Editing a nanobody against S-adenosylmethionine decarboxylase proenzyme

The nanobody covers a largely helical surface of S-adenosylmethionine decarboxylase proenzyme from Bacteroidota, where acidic and polar side chains surround a small hydrophobic patch. All structures and binding effects described here are computed rather than measured, and may be mistaken.

Target sequence: MNELGLHILMEFNDCSLDILNDLESLEVAMNDAAAASKATIIKSVFHQFSPQGVTGVVVVAESHLAIHTWPEHGYAAVDFFTCNLKMDYKKAYDLLVERLNSKNHNFKSIKRGLIVSKSLENELSNS

Starting nanobody: DVQLQASGGGSVQAGGSLRLSCVASQNINIFFHMGWYRQVPGSQRERVALIYMLSGRPAGSVEGRFTISRDNAKNSIYLQMNNLKPEDSAVYYCRAFRRGSYWGQGTQVTVSS

Co-folded model of the target and the binder:
């Protein structure tokens, strides 16, 4: 099976609360994370919730990055989805650890678009 | 300690231009981003333009009338303001960010009709 893309799910805990509620700081951090991974940035959109929290997306030629923050929990979720399997998502992750001042963080990767070949599907169907 | 010195404000008639300057006391490449903000009395500061130090990419403008730029050799950022309108009258502040915000003293821009 060949995957069409890679989805990196990043968890940032114990972040600085003021950063997680600062739309401008998060917009710059996410744009810089995309740049650090060598992505080609097309545009970004960010929204500040009331009373707190930020959500945003950076659209890149290779797909997108997204963030959603919960300042009340000191937590941010970041999605890094790319169709370029050689993209340096670890540089984006390391940059975000620094920019969010996260003291407890991890990520996992998920292969997306797993395509089963037609020949193999026919063999499995006939068994 | 980081200090930012904003200058270039003044009075101008509508349709005119001004160029604001912000000189940092340290190498501006140490910051994650820098930007220009403006404030009228009784209102919150609003973002005018940003520049991303990692990529050098500028972002934001007032309907395409304002352009942010930098000069690394002079530790400076600039705001070119064209086709000014009375509603652009405000105190303009430069801001630098690295693990915290550093604000310059404001420079007054006054646009008369």
């Amino acid at each position: 099976m060949n995957e069409l893309g890679l989805h990196i799910l990043m968890e940032f805990n114990d972040c600085s609360l003021d950063i997680l509620n600062d739309l401008e700081s998060l917009e710059v951090a996410m744009n810089d994370a995309a740049a650090a991974s060598k992505a080609t940035i097309i545009k970004s959109v960010f929204h500040q919730f009331s009373p707190q929290g930020v959500t945003g997306v950076v659209v890149v030629a290779e797909s997108h990055l997204a963030i959603h923050t919960w300042p009340e929990h000191g937590y941010a979720a970041v999605d890094f989805f790319t169709c370029n399997l050689k993209m340096d998502y670890k540089k984006a992750y390391d940059l975000l650890v620094e920019r969010l001042n996260s003291k407890n963080h991890n990520f996992k990767s998920i292969k997306r678009g797993l395509i089963v070949s037609k020949s193999l599907e026919n063999e499995l169907s006939n068994s | 300690d980081v200090q930012l010195q904003a200058s270039g404000g003044g009075s101008v008639q509508a349709g005119g231009s001004l160029r604001l300057s912000c000189v940092a006391s340290q190498n501006i490449n140490i910051f994650f981003h820098m930007g220009w903000y403006r404030q009228v009395p009784g209102s919150q500061r609003e973002r005018v333009a940003l520049i991303y130090m990692l990529s050098g990419r500028p972002a934001g403008s007032v309907e395409g009338r304002f352009t942010i730029s930098r000069d690394n050799a002079k530790n400076s950022i600039y705001l070119q303001m064209n086709n000014l309108k009375p509603e652009d009258s405000a105190v303009y502040y430069c801001r630098a960010f690295r693990r915290g915000s550093y604000w310059g003293q404001g420079t007054q821009v006054t646009v008369s009709s």

Residues are numbered sequentially along each chain, without an antibody numbering scheme. At the outset, all three CDR loops and part of the framework meet the target. Binder Arg95 forms salt bridges with target Asp22 and Glu24, and binder Arg47 pairs with target Glu27. Each step edits the parent, meaning the best design so far.

1. Phe32Glu changes a CDR1 residue resting against target Arg99, and Leu50Tyr changes a CDR2 residue grazing target Val28. Together they are predicted to compromise affinity. No reliable binding geometry emerges. An added carboxylate may suit this acidic surface poorly, but the effects of the two edits cannot be separated.

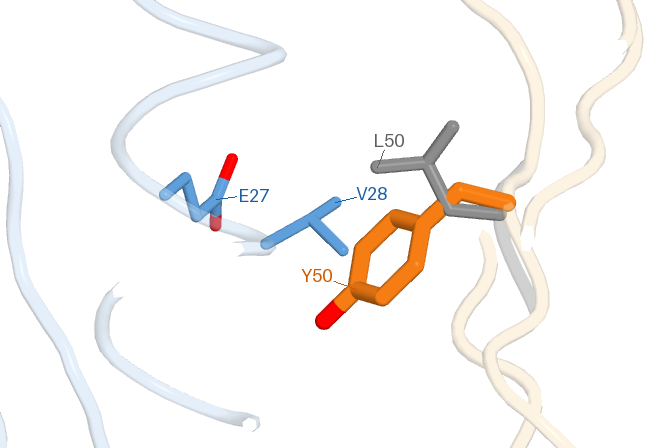
Leu50Tyr is overlaid on the parent's pose near target Glu27 and Val28, with the old side chain gray, the new one orange and target residues blue. The close-ups each come from a single predicted structure, whose polar contacts are dashed; the text goes by what most predictions agree on, which may be fewer bonds.

2. Phe32Leu alone replaces the ring lying against target Arg99 with a branched aliphatic group. This binder is a weaker predicted hit than the parent. Its placement is uncertain, but a flat aromatic face plausibly fits against arginine better than leucine does.

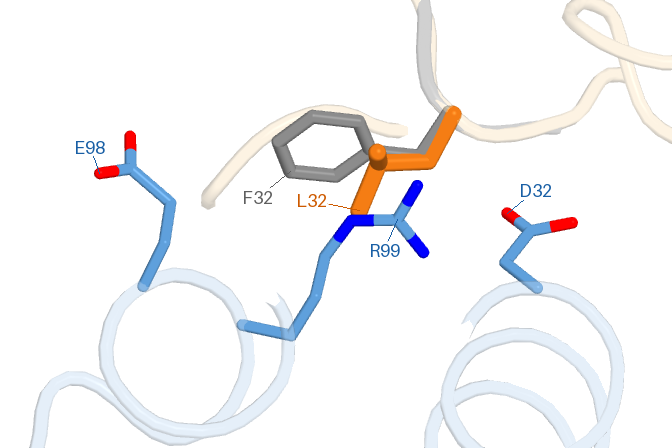
Phe32Leu is overlaid on the parent's pose near target Asp32, Glu98 and Arg99.

3. Leu54Val shortens a CDR2 side chain that touches target Asp32. The call is that predicted binding is down. The variant cannot be placed with confidence; valine, which branches closer to the backbone, may lack the reach of leucine.

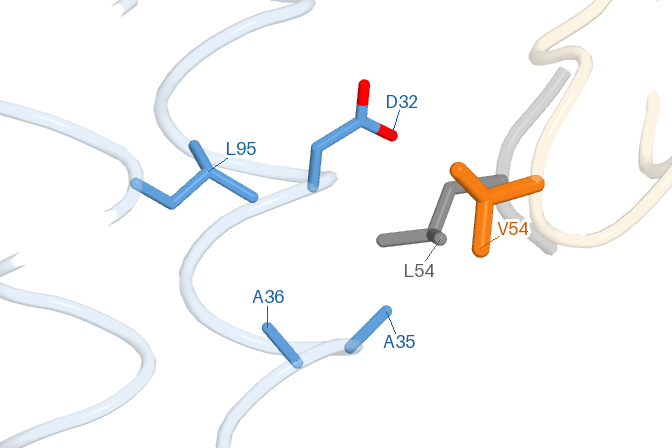
Leu54Val is overlaid on the parent's pose near target Asp32, Ala35, Ala36 and Leu95.

4. Arg57Tyr replaces a CDR2 residue that hydrogen-bonds to target Asn31. The edit is expected to weaken affinity. No dependable complex is obtained, although giving up a flexible, positively charged donor could be costly on an acidic surface.

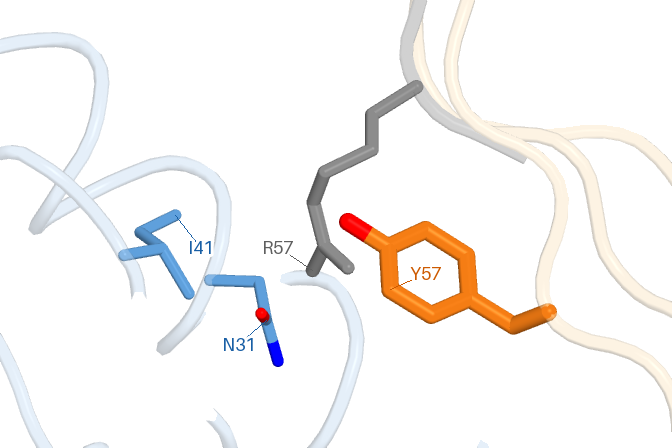
Arg57Tyr is overlaid on the parent's pose near target Asn31 and Ile41.

5. Leu54His and Phe97Ser put polar groups in place of hydrophobic ones that touch target Asp32 and Ser25, respectively. The resulting binder is a weaker computed hit, so the starting design remains the parent. With no settled pose, and two edits at once, the cause stays open.

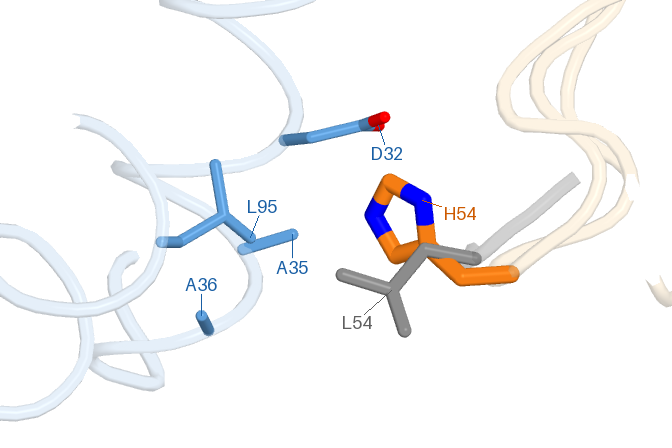
Leu54His is overlaid on the parent's pose near target Asp32, Ala35, Ala36 and Leu95.

6. His33Phe alters a CDR1 contact with target Val28, while Tyr52Ser removes a CDR2 ring lying on target Val28 and Asn31. Predicted binding is up, and both edits are carried forward. Binder Phe33 covers target Ser25 and Val28, and binder Ser52 hydrogen-bonds to target Asp32. In CDR3, Arg98 gains a salt bridge to target Glu98, while binder Arg99 hydrogen-bonds to that residue's backbone and to target Asn101. A more hydrophobic ring with a smaller neighbour may let the loops seat better, though neither edit can take sole credit.

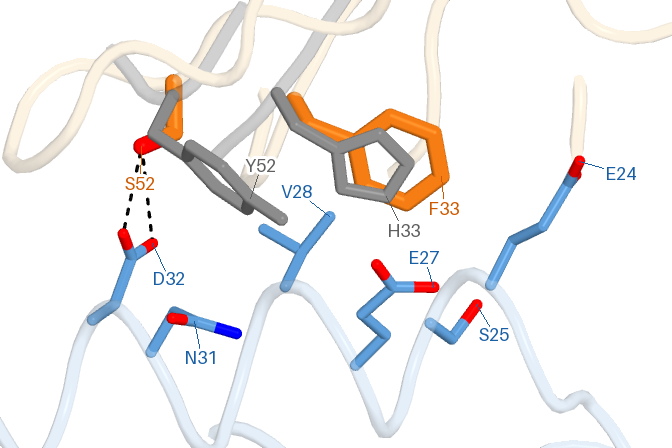
His33Phe and Tyr52Ser are shown with target Glu24, Ser25, Glu27, Val28, Asn31 and Asp32.

7. Phe33Pro removes the ring over target Ser25 and Val28, and Arg99Gly changes the binder residue bonded to target Asn101 and the Glu98 backbone. The pair is predicted to compromise affinity severely. No trustworthy pose remains. Either substitution could both remove contacts and disturb its loop, since proline restricts the backbone and glycine loosens it.

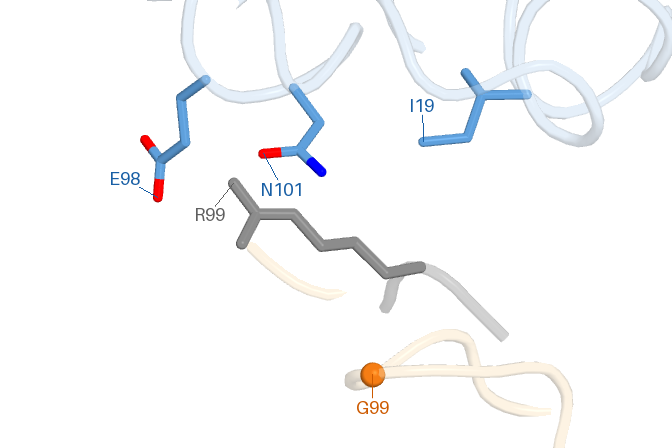
Arg99Gly is overlaid on the parent's pose near target Ile19, Glu98 and Asn101.

8. Phe32Tyr adds a hydroxyl to the ring that now touches target Glu98 and Arg99. This binder is a stronger predicted hit and becomes the parent. Tyr32 stays against target Arg99 and hydrogen-bonds to target Glu98, although binder Tyr37 loses its hydrogen bond to target Glu24. The likely benefit is a polar group added without sacrificing the aromatic face.

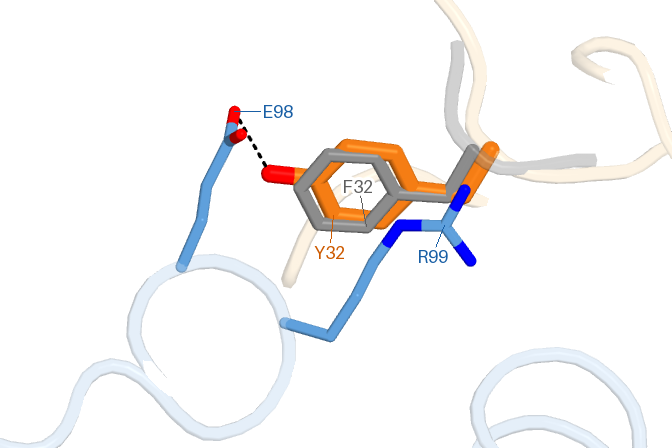
Phe32Tyr is shown with target Glu98 and Arg99.

9. Phe33Leu replaces a ring that in this parent spans target Glu24, Ser25 and Val28. The call is that modelled binding is sharply down. Leucine still reaches Ser25 and Val28, but the nanobody shifts. Binder Tyr32, Arg47 and Ser52 lose their polar links to target Glu98, Glu27 and Asp32, and new links to target Asp18, Asp22 and Glu24 apparently fail to compensate. The ring seems to hold the whole interface in register.

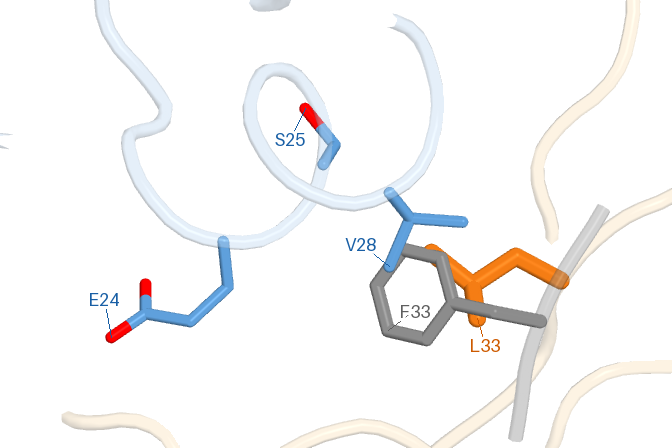
Phe33Leu is shown with target Glu24, Ser25 and Val28.

10. Ser52Arg puts a long cation in place of the serine hydrogen-bonded to target Asp32. The edit is predicted to reduce affinity. Arginine lies against target Val28 and Asn31, as the original tyrosine did, and forms no salt bridge with Asp32. It is probably too long to use that nearby charge.

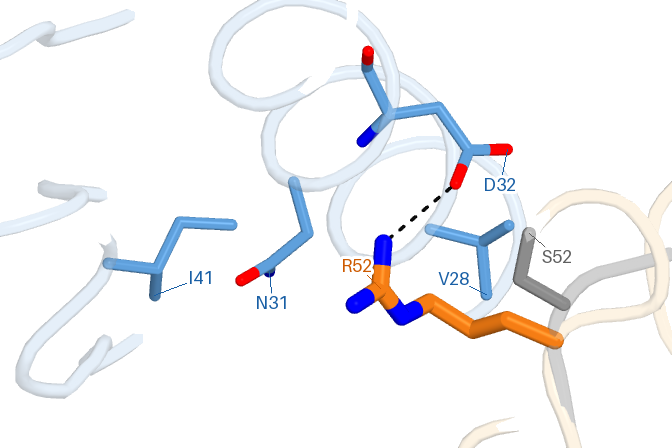
Ser52Arg is shown with target Val28, Asn31, Asp32 and Ile41.

11. Ser52Phe exchanges the same partner of target Asp32 for a nonpolar ring. This binder is a far weaker computed hit than the parent. Its position on the target is unresolved, but a phenyl group cannot supply the hydrogen bond and may crowd the site.

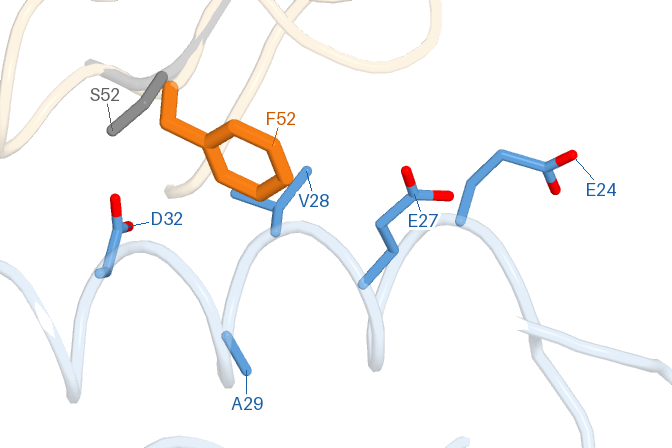
Ser52Phe is overlaid on the parent's pose near target Glu24, Glu27, Val28, Ala29 and Asp32.

12. Ser52His replaces the serine bonded to target Asp32 with a polar ring. Predicted binding falls steeply. Histidine settles against target Val28 and Asn31, while binder Arg99 loses its packing against target Ile19 and Asn101. Polarity alone therefore seems insufficient at position 52, where small size probably matters too.

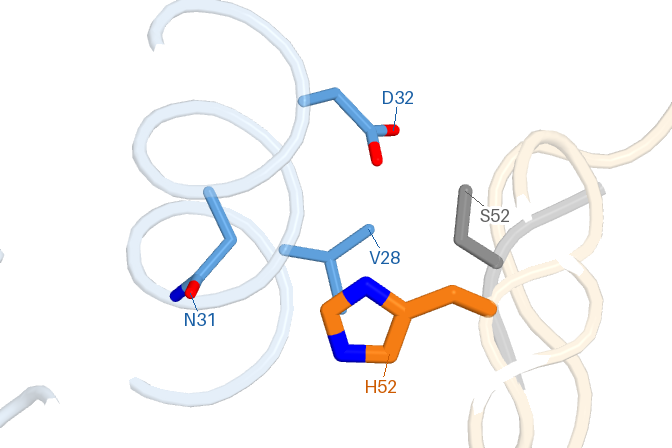
Ser52His is shown with target Val28, Asn31 and Asp32.

13. In CDR3, Phe97Leu alters a contact with target Ser25, and Arg98Tyr replaces the salt-bridge partner of target Glu98. These edits are expected to compromise affinity. Leu97 only brushes target Asp22 and Ser25, and Tyr98 finds no lasting contact. Binder Arg99 also loses its backbone hydrogen bond to target Glu98 and its packing against target Ile19 and Asn101. The missing salt bridge is a plausible cause, but it is not tested alone.

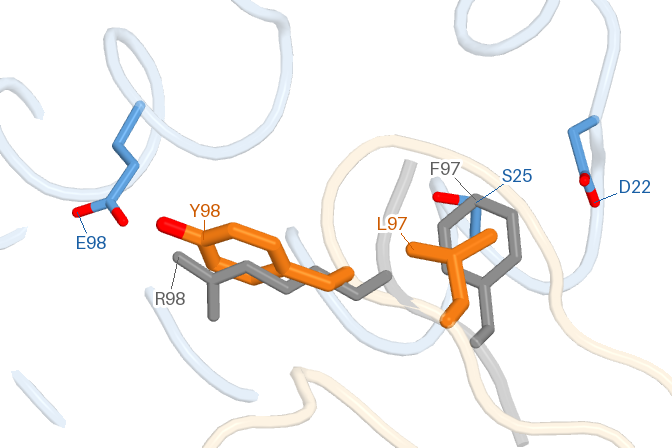
Phe97Leu and Arg98Tyr are shown with target Asp22, Ser25 and Glu98.

14. Tyr32Trp enlarges the ring that bonds to target Glu98 and leans on target Arg99. This binder is a comparable predicted hit, and the parent keeps Tyr32. Tryptophan touches both residues without the hydrogen bond, and binder Arg99 loses the same contacts as in step 13. A broader aromatic surface may offset these losses.

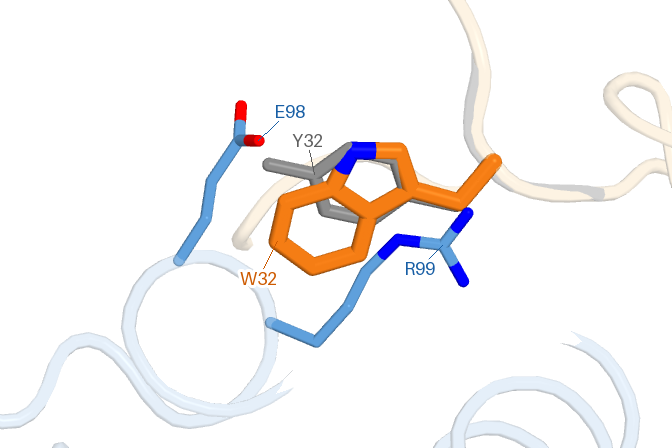
Tyr32Trp is shown with target Glu98 and Arg99.

15. Phe97Asn substitutes a small amide for the ring resting on target Ser25. The call is that computed binding is up, and Asn97 joins the parent. It only skims target Asp22 and Ser25, so the contacts do not explain the gain. A polar side chain may simply be easier to accommodate beside these polar residues.

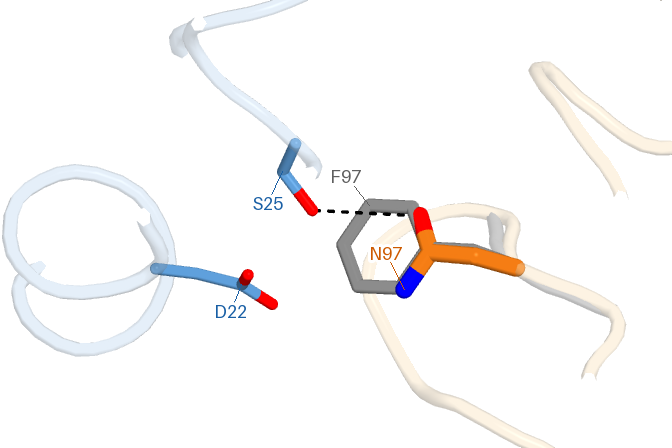
Phe97Asn is shown with target Asp22 and Ser25.

16. Arg99His changes the binder residue that touches target Ile19 and Asn101 and hydrogen-bonds to the backbone of target Glu98. The edit is predicted to boost affinity and is retained. Histidine makes the same contacts, which leaves the reason uncertain. Its shorter side chain may give up less freedom of motion on binding.

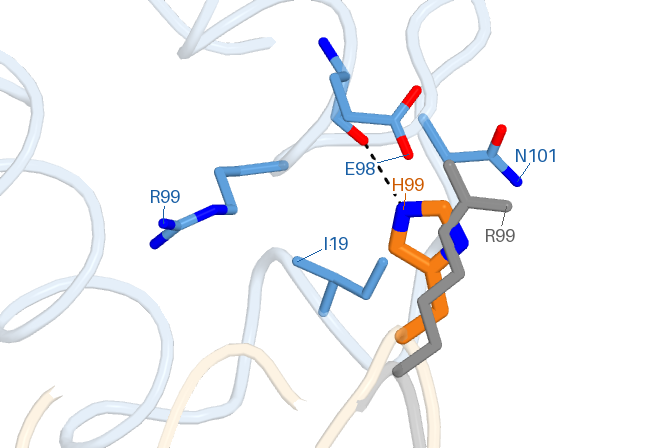
The binder's Arg99His edit is shown with target Ile19, Glu98, Arg99 and Asn101.

17. Leu54Tyr enlarges the side chain against target Asp32, and Ser55Arg changes a neighbour with no persistent target contact. This binder is a weaker modelled hit than the parent. Tyr54 extends to target Ala35, Ala36 and Leu95, while Arg55 hydrogen-bonds to target Asn31 and touches target Ile41. Target Glu24 gains polar links to the framework but loses packing with binder Phe33 and Arg47, and the bridge from binder Arg95 to target Asp22 breaks. The added CDR2 contacts may come at the expense of established ones.

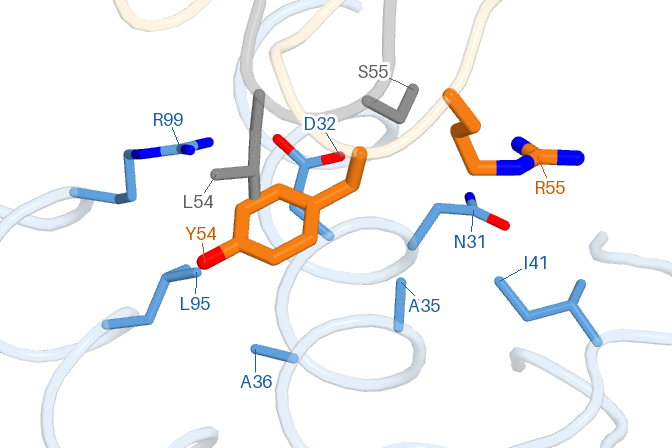
Leu54Tyr and Ser55Arg are shown with target Asn31, Asp32, Ala35, Ala36, Ile41 and Leu95.

18. Leu54Tyr, again at the contact with target Asp32, is paired with Gly56Thr, at a position with no regular target partner. Predicted binding is down, and the parent stands. Tyr54 makes the same extended contacts, Thr56 remains unengaged, and binder Tyr37 and Arg57 gain polar links to target Glu24 and Glu27. However, binder Phe33 and Leu50 both lose touch with Glu24. The recurrence suggests that tyrosine unsettles packing there, although Leu54Tyr is never tested alone.

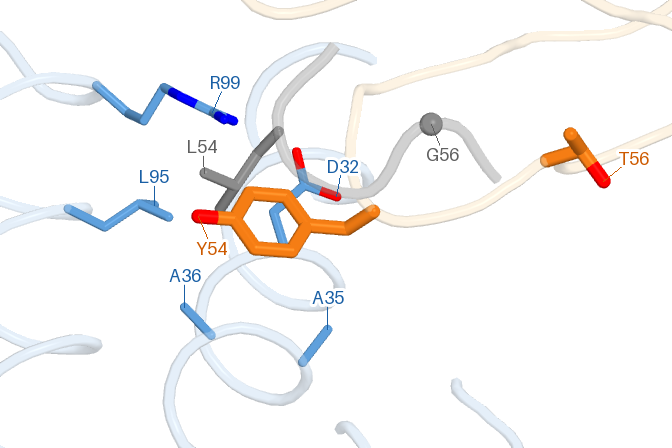
Leu54Tyr and Gly56Thr are shown near target Asp32, Ala35, Ala36, Leu95 and Arg99, with the parent overlaid on the new pose.

The best design is the product of step 16. It carries Phe32Tyr, His33Phe, Tyr52Ser, Phe97Asn and Arg99His, has a confidently modelled interface, and is predicted to bind far better than the starting nanobody.

Final nanobody: DVQLQASGGGSVQAGGSLRLSCVASQNINIFYFMGWYRQVPGSQRERVALISMLSGRPAGSVEGRFTISRDNAKNSIYLQMNNLKPEDSAVYYCRANRHGSYWGQGTQVTVSS

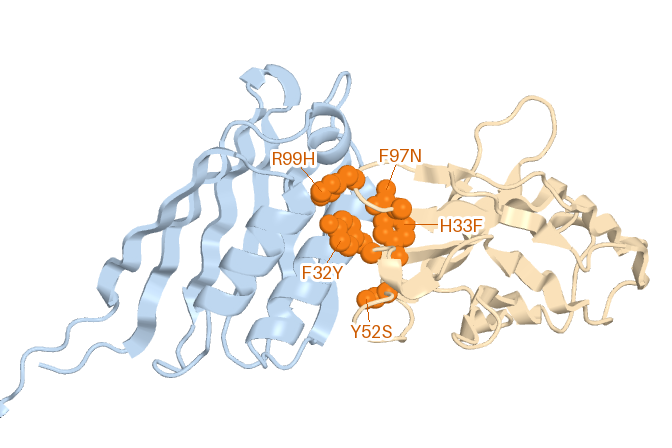
The final complex is shown with the target pale blue, the binder pale orange and the side chains that differ from the start as orange spheres.

Against this target, the predictions favor two aromatic residues in CDR1: phenylalanine at 33 over target Glu24, Ser25 and Val28, and tyrosine or tryptophan at 32 against target Glu98 and Arg99. In CDR2 they favor a small hydrogen-bond donor, serine, at 52 and leucine at 54, both meeting target Asp32. In CDR3 they favor asparagine at 97 and histidine at 99, the latter beside target Ile19 and Asn101. Binder arginines at 47, 95 and 98 complement the target's acidic side chains, while binder Tyr37 and Leu50 help enclose target Glu24.

The predictions disfavor leucine in place of either CDR1 ring, bulky residues at 52, valine at 54 and tyrosine at 57. Less certainly, because the evidence comes from paired edits, they also disfavor rings at 54 and the loss of Arg98. Additional contacts appear to be of little value when they disturb the seating of Phe33 and the salt bridges around it.